Mutating a nanobody against a DUF3168 domain-containing protein

The target is a DUF3168 domain-containing protein from a Methylobacteriaceae bacterium, possibly a single domain of it: MIVDDATLDWLAALRAHLVADAALASIVGTDPASGAVKIFNRPPAHTALPYISFGDTAQRAFSTSDSYGQEILVDVHCWAMRQSDGNQSSATGTARQMMARVEAVVHMQPDLSGDRPALTIAGRNLLLAQVVERSQLVLDPDGETNHGYLRIAALIGHG

The starting nanobody is: EVQLVESGGGLVQAGESLRLSCAASGSTSGIAYMGWYRQPPGKQREGVAAILVNDDTIYAESVKGRFAISKANAKNTVYLQMNSLRPEDTAVYYCKVVIRGSSYWGQGTQVTVSS

Predicted complex (target, then binder):
């Protein structure tokens, strides 16, 4: 059975979903030159903190007795100034807030009011999206940038 | 309904460049993103590059630094500049547009890279 690789569609859908979240957009802010919310696959050079970028992906097939599909992993990296985060263990720091909000948005059920639309992938059957790994926050060698990532898995059915 | 017409494929030598074009027509309001996909011989179709409404781009790792996606909004056209082509880039290349949860595909254009 030939399974059409959905990696690109997943990345596009995930980014669009994160950008649409007003709380996350407020935390990361916008790039003053472009006006875009600072959630990028390829952040521009010298992008001001805070921002979110995507990392590596991995894809593998899965099957069940009734279906066939693919699992796609992507890392979502959160970058913020140290001063906005306090120490690395602070629950109120900006990098921690970004990671928590990304996770909430990925796990979010559509609410009955319609204010939180479901995460969907156009033309695909998204069975499940969830955070499967959370990094600790780490200071970069410059001593001023806190960095963490979430590893997010999407299970996409074939039909 | 949306119609997609690809052009620009062909036979080239390794290390050369090609530029693919895809023009969209019909009911094109509400495009979420446009992209290029390829199906190598005997393999599953894979994503190559996508460009979103806000011009953010996504690339497959195997083409980063060699391929560049762009668009001309006035023409509803997406382009794929393919530089430093390798034999493993040989594939049928397809344009896709996504509008409100629906996917529309072009007919495909053959790219063959000889060593």
């Amino acid at each position: 059975m030939i399974v059409d690789d959905a990696t690109l569609d997943w990345l596009a859908a995930l980014r669009a979903h994160l950008v649409a979240d007003a709380a996350l957009a407020s935390i990361v802010g916008t790039d003053p030159a472009s006006g875009a919310v600072k959630i990028f696959n390829r952040p521009p050079a010298h992008t001001a903190l805070p921002y979110i970028s995507f990392g590596d992906t991995a894809q593998r097939a899965f099957s069940t007795s009734d279906s066939y599909g693919q699992e796609i992993l992507v890392d979502v990296h959160c970058w913020a100034m140290r001063q906005s985060d306090g120490n690395q263990s602070s629950a109120t720091g900006t990098a921690r807030q970004m990671m928590a909000r990304v996770e909430a948005v990925v796990h979010m059920q559509p609410d009955l009011s319609g204010d939180r639309p479901a995460l969907t992938i156009a033309g695909r059957n998204l069975l499940l999206a969830q955070v499967v790994e959370r990094s600790q926050l780490v200071l970069d060698p410059d001593g001023e940038t806190n960095h963490g990532y979430l590893r997010i898995a999407a299970l996409i059915g074939h039909g | 309904e949306v119609q997609l017409v690809e052009s620009g494929g062909g036979l080239v030598q390794a290390g050369e460049s090609l530029r693919l074009s895809c023009a969209a027509s019909g009911s094109t309001s509400g495009i979420a993103y446009m992209g290029w996909y390829r199906q190598p011989p005997g393999k599953q179709r894979e994503g190559v590059a996508a460009i979103l409404v806000n011009d953010d781009t996504i690339y497959a790792e195997s083409v980063k630094g060699r391929f560049a996606i762009s668009k001309a909004n006035a023409k509803n056209t997406v382009y794929l500049q393919m530089n430093s082509l390798r034999p493993e880039d040989t594939a049928v290349y397809y344009c896709k547009v996504v509008i409100r949860g629906s996917s529309y595909w072009g007919q495909g254009t053959q790219v063959t890279v000889s060593s």

The site centres on a helical stretch of the target carrying Leu8, Asp9, Leu11, Ala12, Arg15 and Ala16, so it mixes hydrophobic surface with charges of both signs. Around it lie the target's strand residue Phe54 and loops containing Ile2 to Asp5, Ser34 to Val37, Asn41, Arg42, Ala122 and Gly123.

All structures and binding outcomes here come from predictions of the interface, and none has been checked by experiment. Numbering is sequential along each chain and follows no antibody scheme. Each variant is made by mutating the template, the best nanobody so far. The first template is the starting sequence, which has no reliable predicted placement on the target.

1. With Y59D/S102M, computed binding goes up. The nanobody now takes a defined position, in which Asp59 of CDR2 forms a salt bridge with target Arg42, while Met102 of CDR3 makes no lasting contact. Pairing a carboxylate with arginine is a plausible source of the gain, but the mutations arrive together and neither can be credited alone. This variant becomes the template.

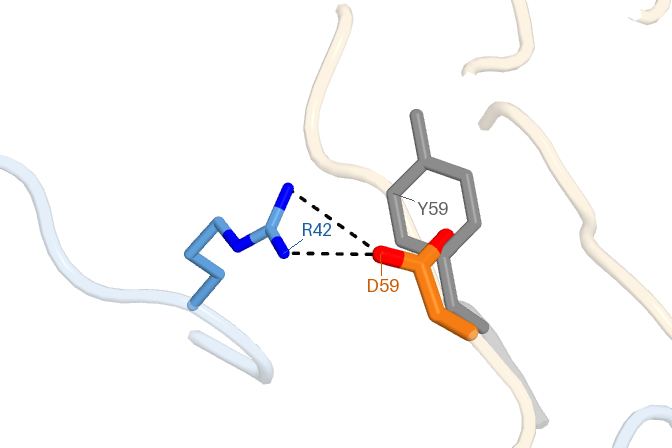
Y59D is shown with target Arg42, with the old side chain in gray, the new one in orange and the target residue in blue. The close-ups each come from a single predicted structure, whose polar contacts are dashed; a bond that most other predictions lack is treated as absent in the text.

2. T57N, in CDR2, sends computed binding down. Nanobody Thr57 hydrogen-bonds through its backbone to target Asn41, whereas Asn57 only grazes Asn41 and Arg42. A side chain can influence a backbone bond, and the branched threonine may favor a local conformation that asparagine holds less well. Threonine stays.

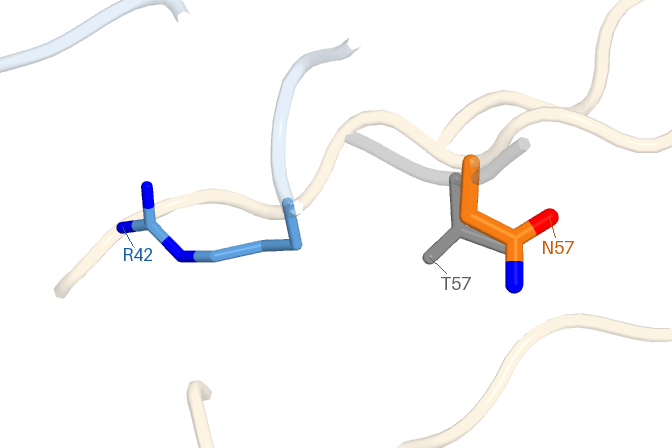
T57N is shown beside target Arg42.

3. For D56R/G101Y, computed binding goes down sharply. In the template, Asp56 of CDR2 rests against target Phe40 and hydrogen-bonds to the backbone of Asn41 and Arg42, while Gly101 of CDR3 just reaches target Ala122. The variant cannot be placed reliably. Arginine may be repelled by the target's nearby arginines, or tyrosine may be too large to replace glycine. Neither mutation is kept.

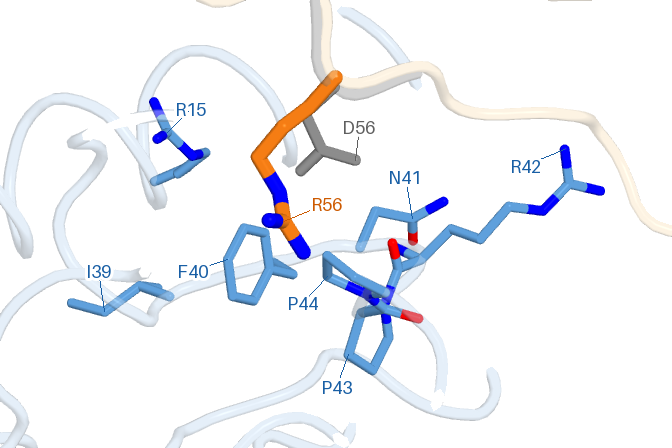
D56R is shown with the variant laid onto the template's pose, near target Arg15 and Ile39 to Pro44.

4. N54G/D56G takes computed binding down by a large margin. The template's Asn54 lies against target Ala36, and its Asp56 engages the target from Phe40 to Arg42. With both side chains gone, no convincing complex emerges. Two glycines may leave CDR2 too flexible or without a foothold, though this pair cannot show what either does alone. The template is unchanged.

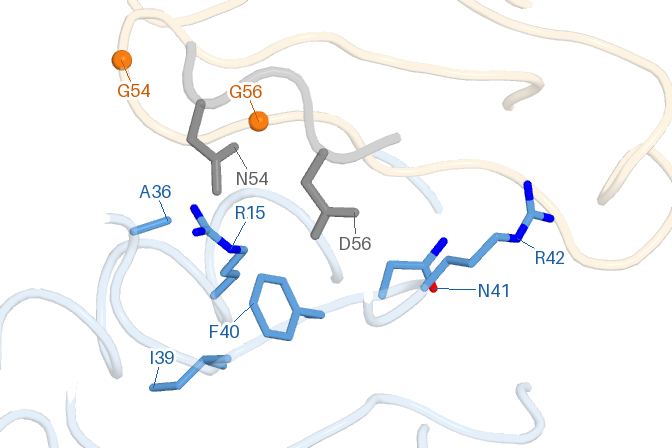
N54G/D56G is shown with target Arg15, Ala36 and Ile39 to Arg42.

5. Computed binding goes down with S103D, in CDR3. Both serine and aspartate make only glancing contact with target Ala122 and Gly123, so the local contacts do not explain the loss. Elsewhere, nanobody Lys64 comes close to target Arg42, and repulsion between them may contribute. Serine is retained.

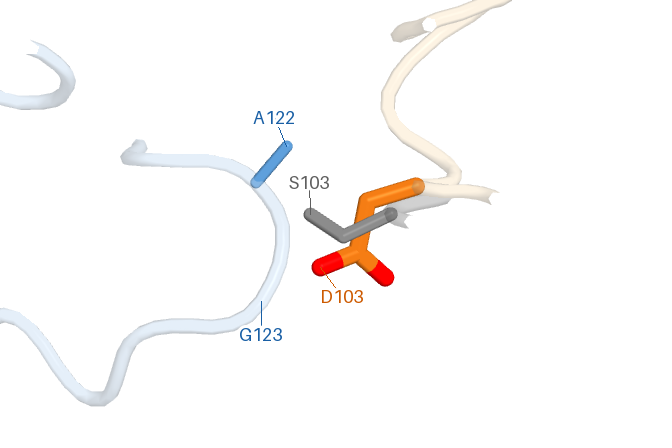
S103D is shown next to target Ala122 and Gly123.

6. Y33I, in CDR1, drives computed binding far down. Nanobody Tyr33 hydrogen-bonds to target Asp9 and sits against Ala12, and the isoleucine variant has no dependable placement. Tyrosine probably suits this spot because its ring can cover the small alanine while its hydroxyl reaches the carboxylate. Isoleucine is shorter and has no polar group. Tyrosine stays.

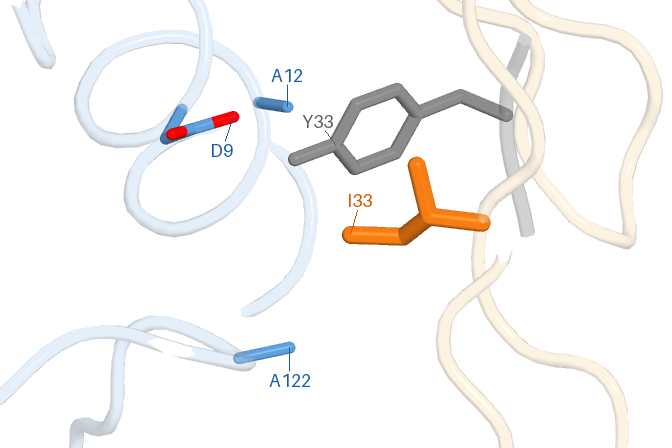
Y33I is shown with target Asp9, Ala12 and Ala122.

7. After A50M/M102D, computed binding goes down steeply. In the template, Ala50 of CDR2 brushes target Leu8, and Met102 of CDR3 has no consistent partner. The variant loses its defined position. Methionine may crowd the target helix at nanobody position 50, but the new charge in CDR3 could also be responsible. Both mutations are discarded.

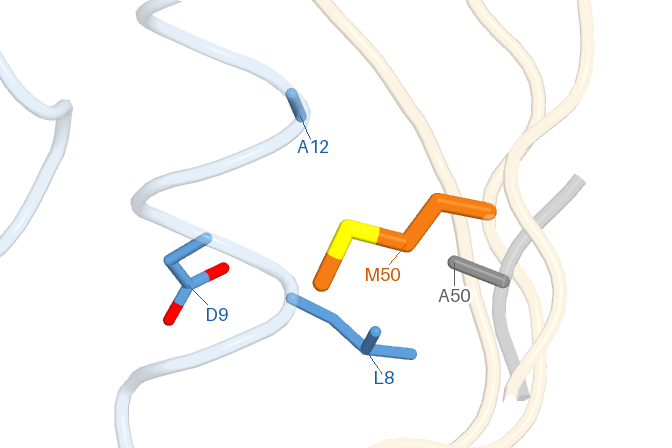
A50M is shown with target Leu8, Asp9 and Ala12.

8. N54D moves computed binding up. Nanobody Asp54 keeps the contact that asparagine makes with target Ala36 and adds a salt bridge to Arg15. The two side chains are nearly the same shape, so negative charge near that arginine is the likely benefit. Nearby, nanobody Asp56 gains a hydrogen bond to target Asn41 as nanobody Thr57 loses its own, and framework Gln44 leaves target Ile2. The mutation is carried forward.

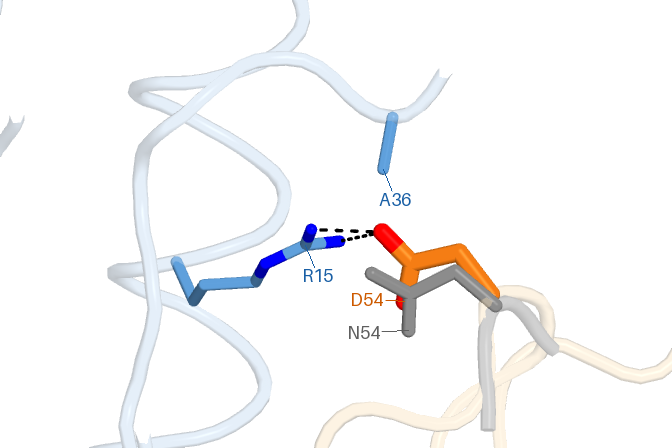
N54D is shown with target Arg15 and Ala36.

9. With Y33R/K96E, computed binding goes a long way down. The template holds target Asp9 through a hydrogen bond from Tyr33 of CDR1 and a salt bridge from Lys96 of CDR3. The variant yields no trustworthy complex. Glutamate would face the aspartate with a like charge, and arginine may be a poor substitute for the tyrosine ring, but their effects cannot be separated. The template stands.

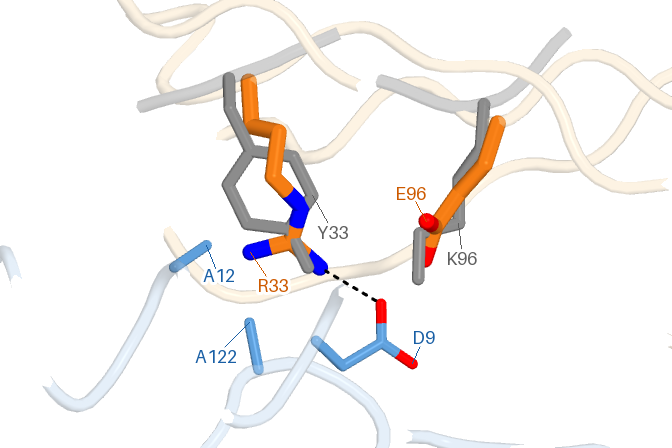
Y33R/K96E is shown with target Asp9, Ala12 and Ala122.

10. The CDR3 pair V98M/G101P brings computed binding down heavily. Nanobody Val98 rests on target Ala122, and nanobody Gly101 skims Ala122 and Gly123. After mutation, the nanobody's position is uncertain. The longer methionine may not fit, or proline may forbid a backbone shape that glycine allows. Neither is adopted.

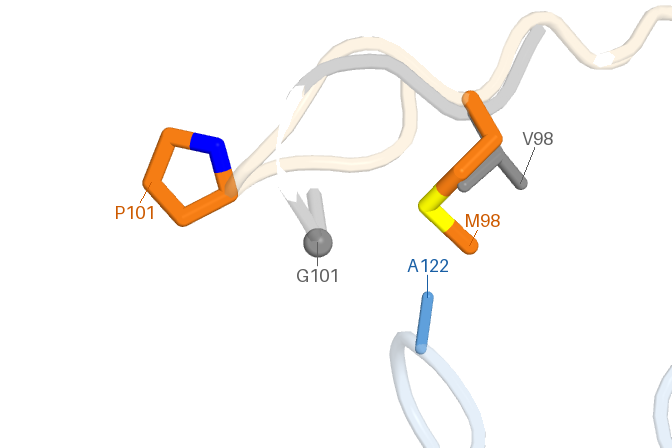
V98M/G101P is shown near target Ala122, with the variant laid onto the template's pose.

11. For D54K, computed binding goes down. Nanobody Lys54 still meets target Ala36 and finds a hydrogen bond to the backbone of Ser34, but the salt bridge to Arg15 is gone. The new bond apparently does not make up for reversing the charge near an arginine. Aspartate remains.

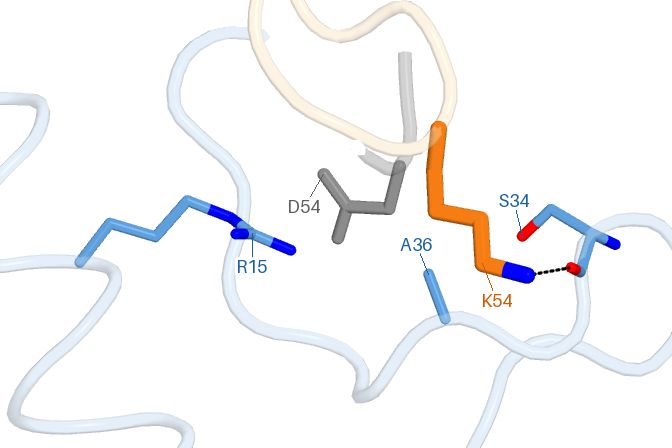
D54K is shown with target Arg15, Ser34 and Ala36.

12. D54E leaves computed binding about level. Nanobody Glu54 makes no persistent contact, giving up target Arg15 and Ala36, and framework Arg45 lets go of target Asp4 and Asp5. Nanobody Thr57 regains its backbone bond to target Asn41, while nanobody Lys64 approaches the like-charged target Arg42. These contacts do not readily explain a tie, although negative charge at position 54 may matter more than a particular salt bridge. The template keeps aspartate.

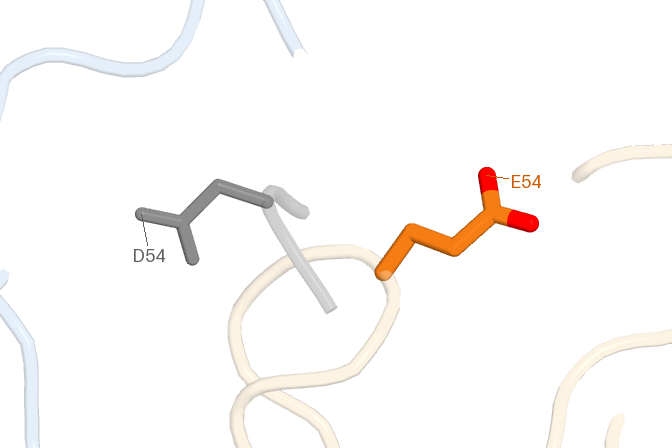
D54E is shown with the template laid onto the new pose and no target residue close enough to draw.

13. With D56G, computed binding goes up sharply. The template's Asp56 has a salt bridge to target Arg15, lies against Phe40 and Asn41, and hydrogen-bonds to Asn41 and Arg42, whereas Gly56 hardly reaches target Arg15 and Ala36. Elsewhere, nanobody Tyr37, Gln44 and Leu52 gain packing against target Leu8, Asp4 and Ala16, respectively. Nanobody Arg45 loses its packing on target Asp4 and its backbone bond with Asp5, and nanobody Ile58 leaves target Ala12. Glycine may let the interface settle more comfortably, so a residue with many contacts is not necessarily the best choice. The same mutation appears in variant 4, and the contrast suggests that it depends on a suitable side chain at position 54, here aspartate. This variant becomes the template.

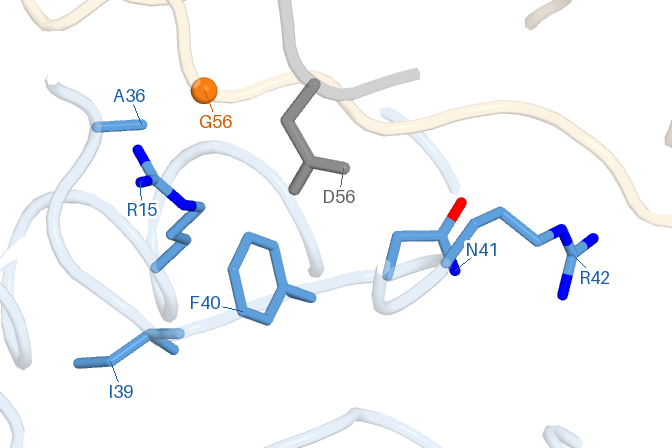
D56G is shown with target Arg15, Ala36 and Ile39 to Arg42.

14. D54Y/G101L pushes computed binding far down. Nanobody Asp54 pairs with target Arg15, contacts Ala36 and hydrogen-bonds to the backbone of Val37, while nanobody Gly101 lightly touches target Ala122 and Gly123. The variant has no reliable placement. Losing the carboxylate and adding bulk to CDR3 are both plausible causes, and neither mutation is kept.

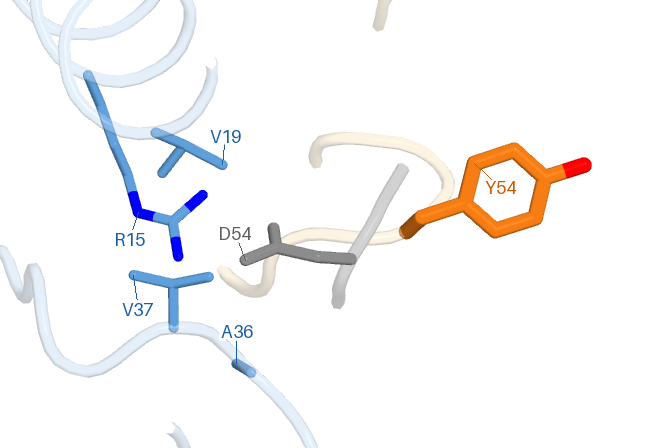
D54Y is shown with target Arg15, Val19, Ala36 and Val37.

15. The CDR2 pair I58L/D59Y takes computed binding up. Like isoleucine, nanobody Leu58 nestles against target Leu11, Arg15, Asn41 and Phe54, but it exchanges Leu8 for Ala12. Nanobody Tyr59, the starting residue restored, keeps the backbone bond to target Asn41 and lies against Arg42 in place of the salt bridge, which is therefore dispensable here. Framework Arg45 recovers its packing on target Asp4 and its backbone bond with Asp5, framework Gln44 shifts from target Asp4 to Asp5, and nanobody Leu52 leaves target Ala16. A better fit of shapes may explain the gain, though neither mutation is tested alone. Both are kept.

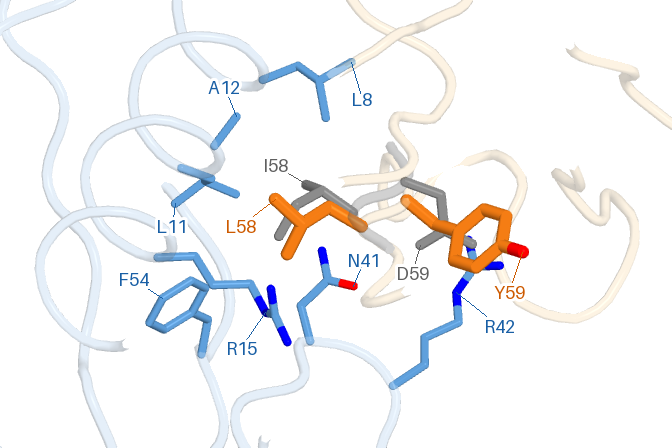
I58L/D59Y is shown with target Leu8, Leu11, Ala12, Arg15, Asn41, Arg42 and Phe54.

The best design is variant 15, which differs from the start by N54D/D56G/I58L/S102M and has a confidently predicted interface with far higher computed binding: EVQLVESGGGLVQAGESLRLSCAASGSTSGIAYMGWYRQPPGKQREGVAAILVDDGTLYAESVKGRFAISKANAKNTVYLQMNSLRPEDTAVYYCKVVIRGMSYWGQGTQVTVSS

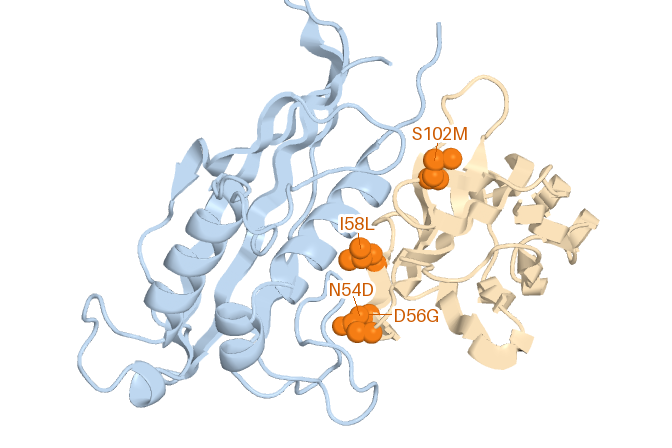
The whole final complex is shown with the target in pale blue, the nanobody in pale orange and the side chains that differ from the start as orange spheres.

The predictions favor a binder that covers the target helix and complements its charges. Target Asp9 takes hydrogen bonds from nanobody Tyr33 and Tyr37 and a salt bridge from Lys96, while target Arg15 favors an acidic residue at nanobody position 54, where aspartate makes the direct bridge. Nonpolar Ala50, Leu52 and Leu58 of the nanobody cover the helix, and glycine is preferred at position 56 when Asp54 is present. Around this core, nanobody Tyr59 meets target Asn41 and Arg42, nanobody Val98 meets target Ala122, and framework Gln44 and Arg45 hold the target's Ile2 to Asp5.

Single mutations in the nanobody argue against isoleucine at 33, lysine at 54, asparagine at 57 and aspartate at 103. Less certainly, since the evidence comes from paired mutations, the predictions favor avoiding bulk at 50 and 98, arginine at 56, an acid at 96 or 102, glycines at both 54 and 56, and replacement of Gly101.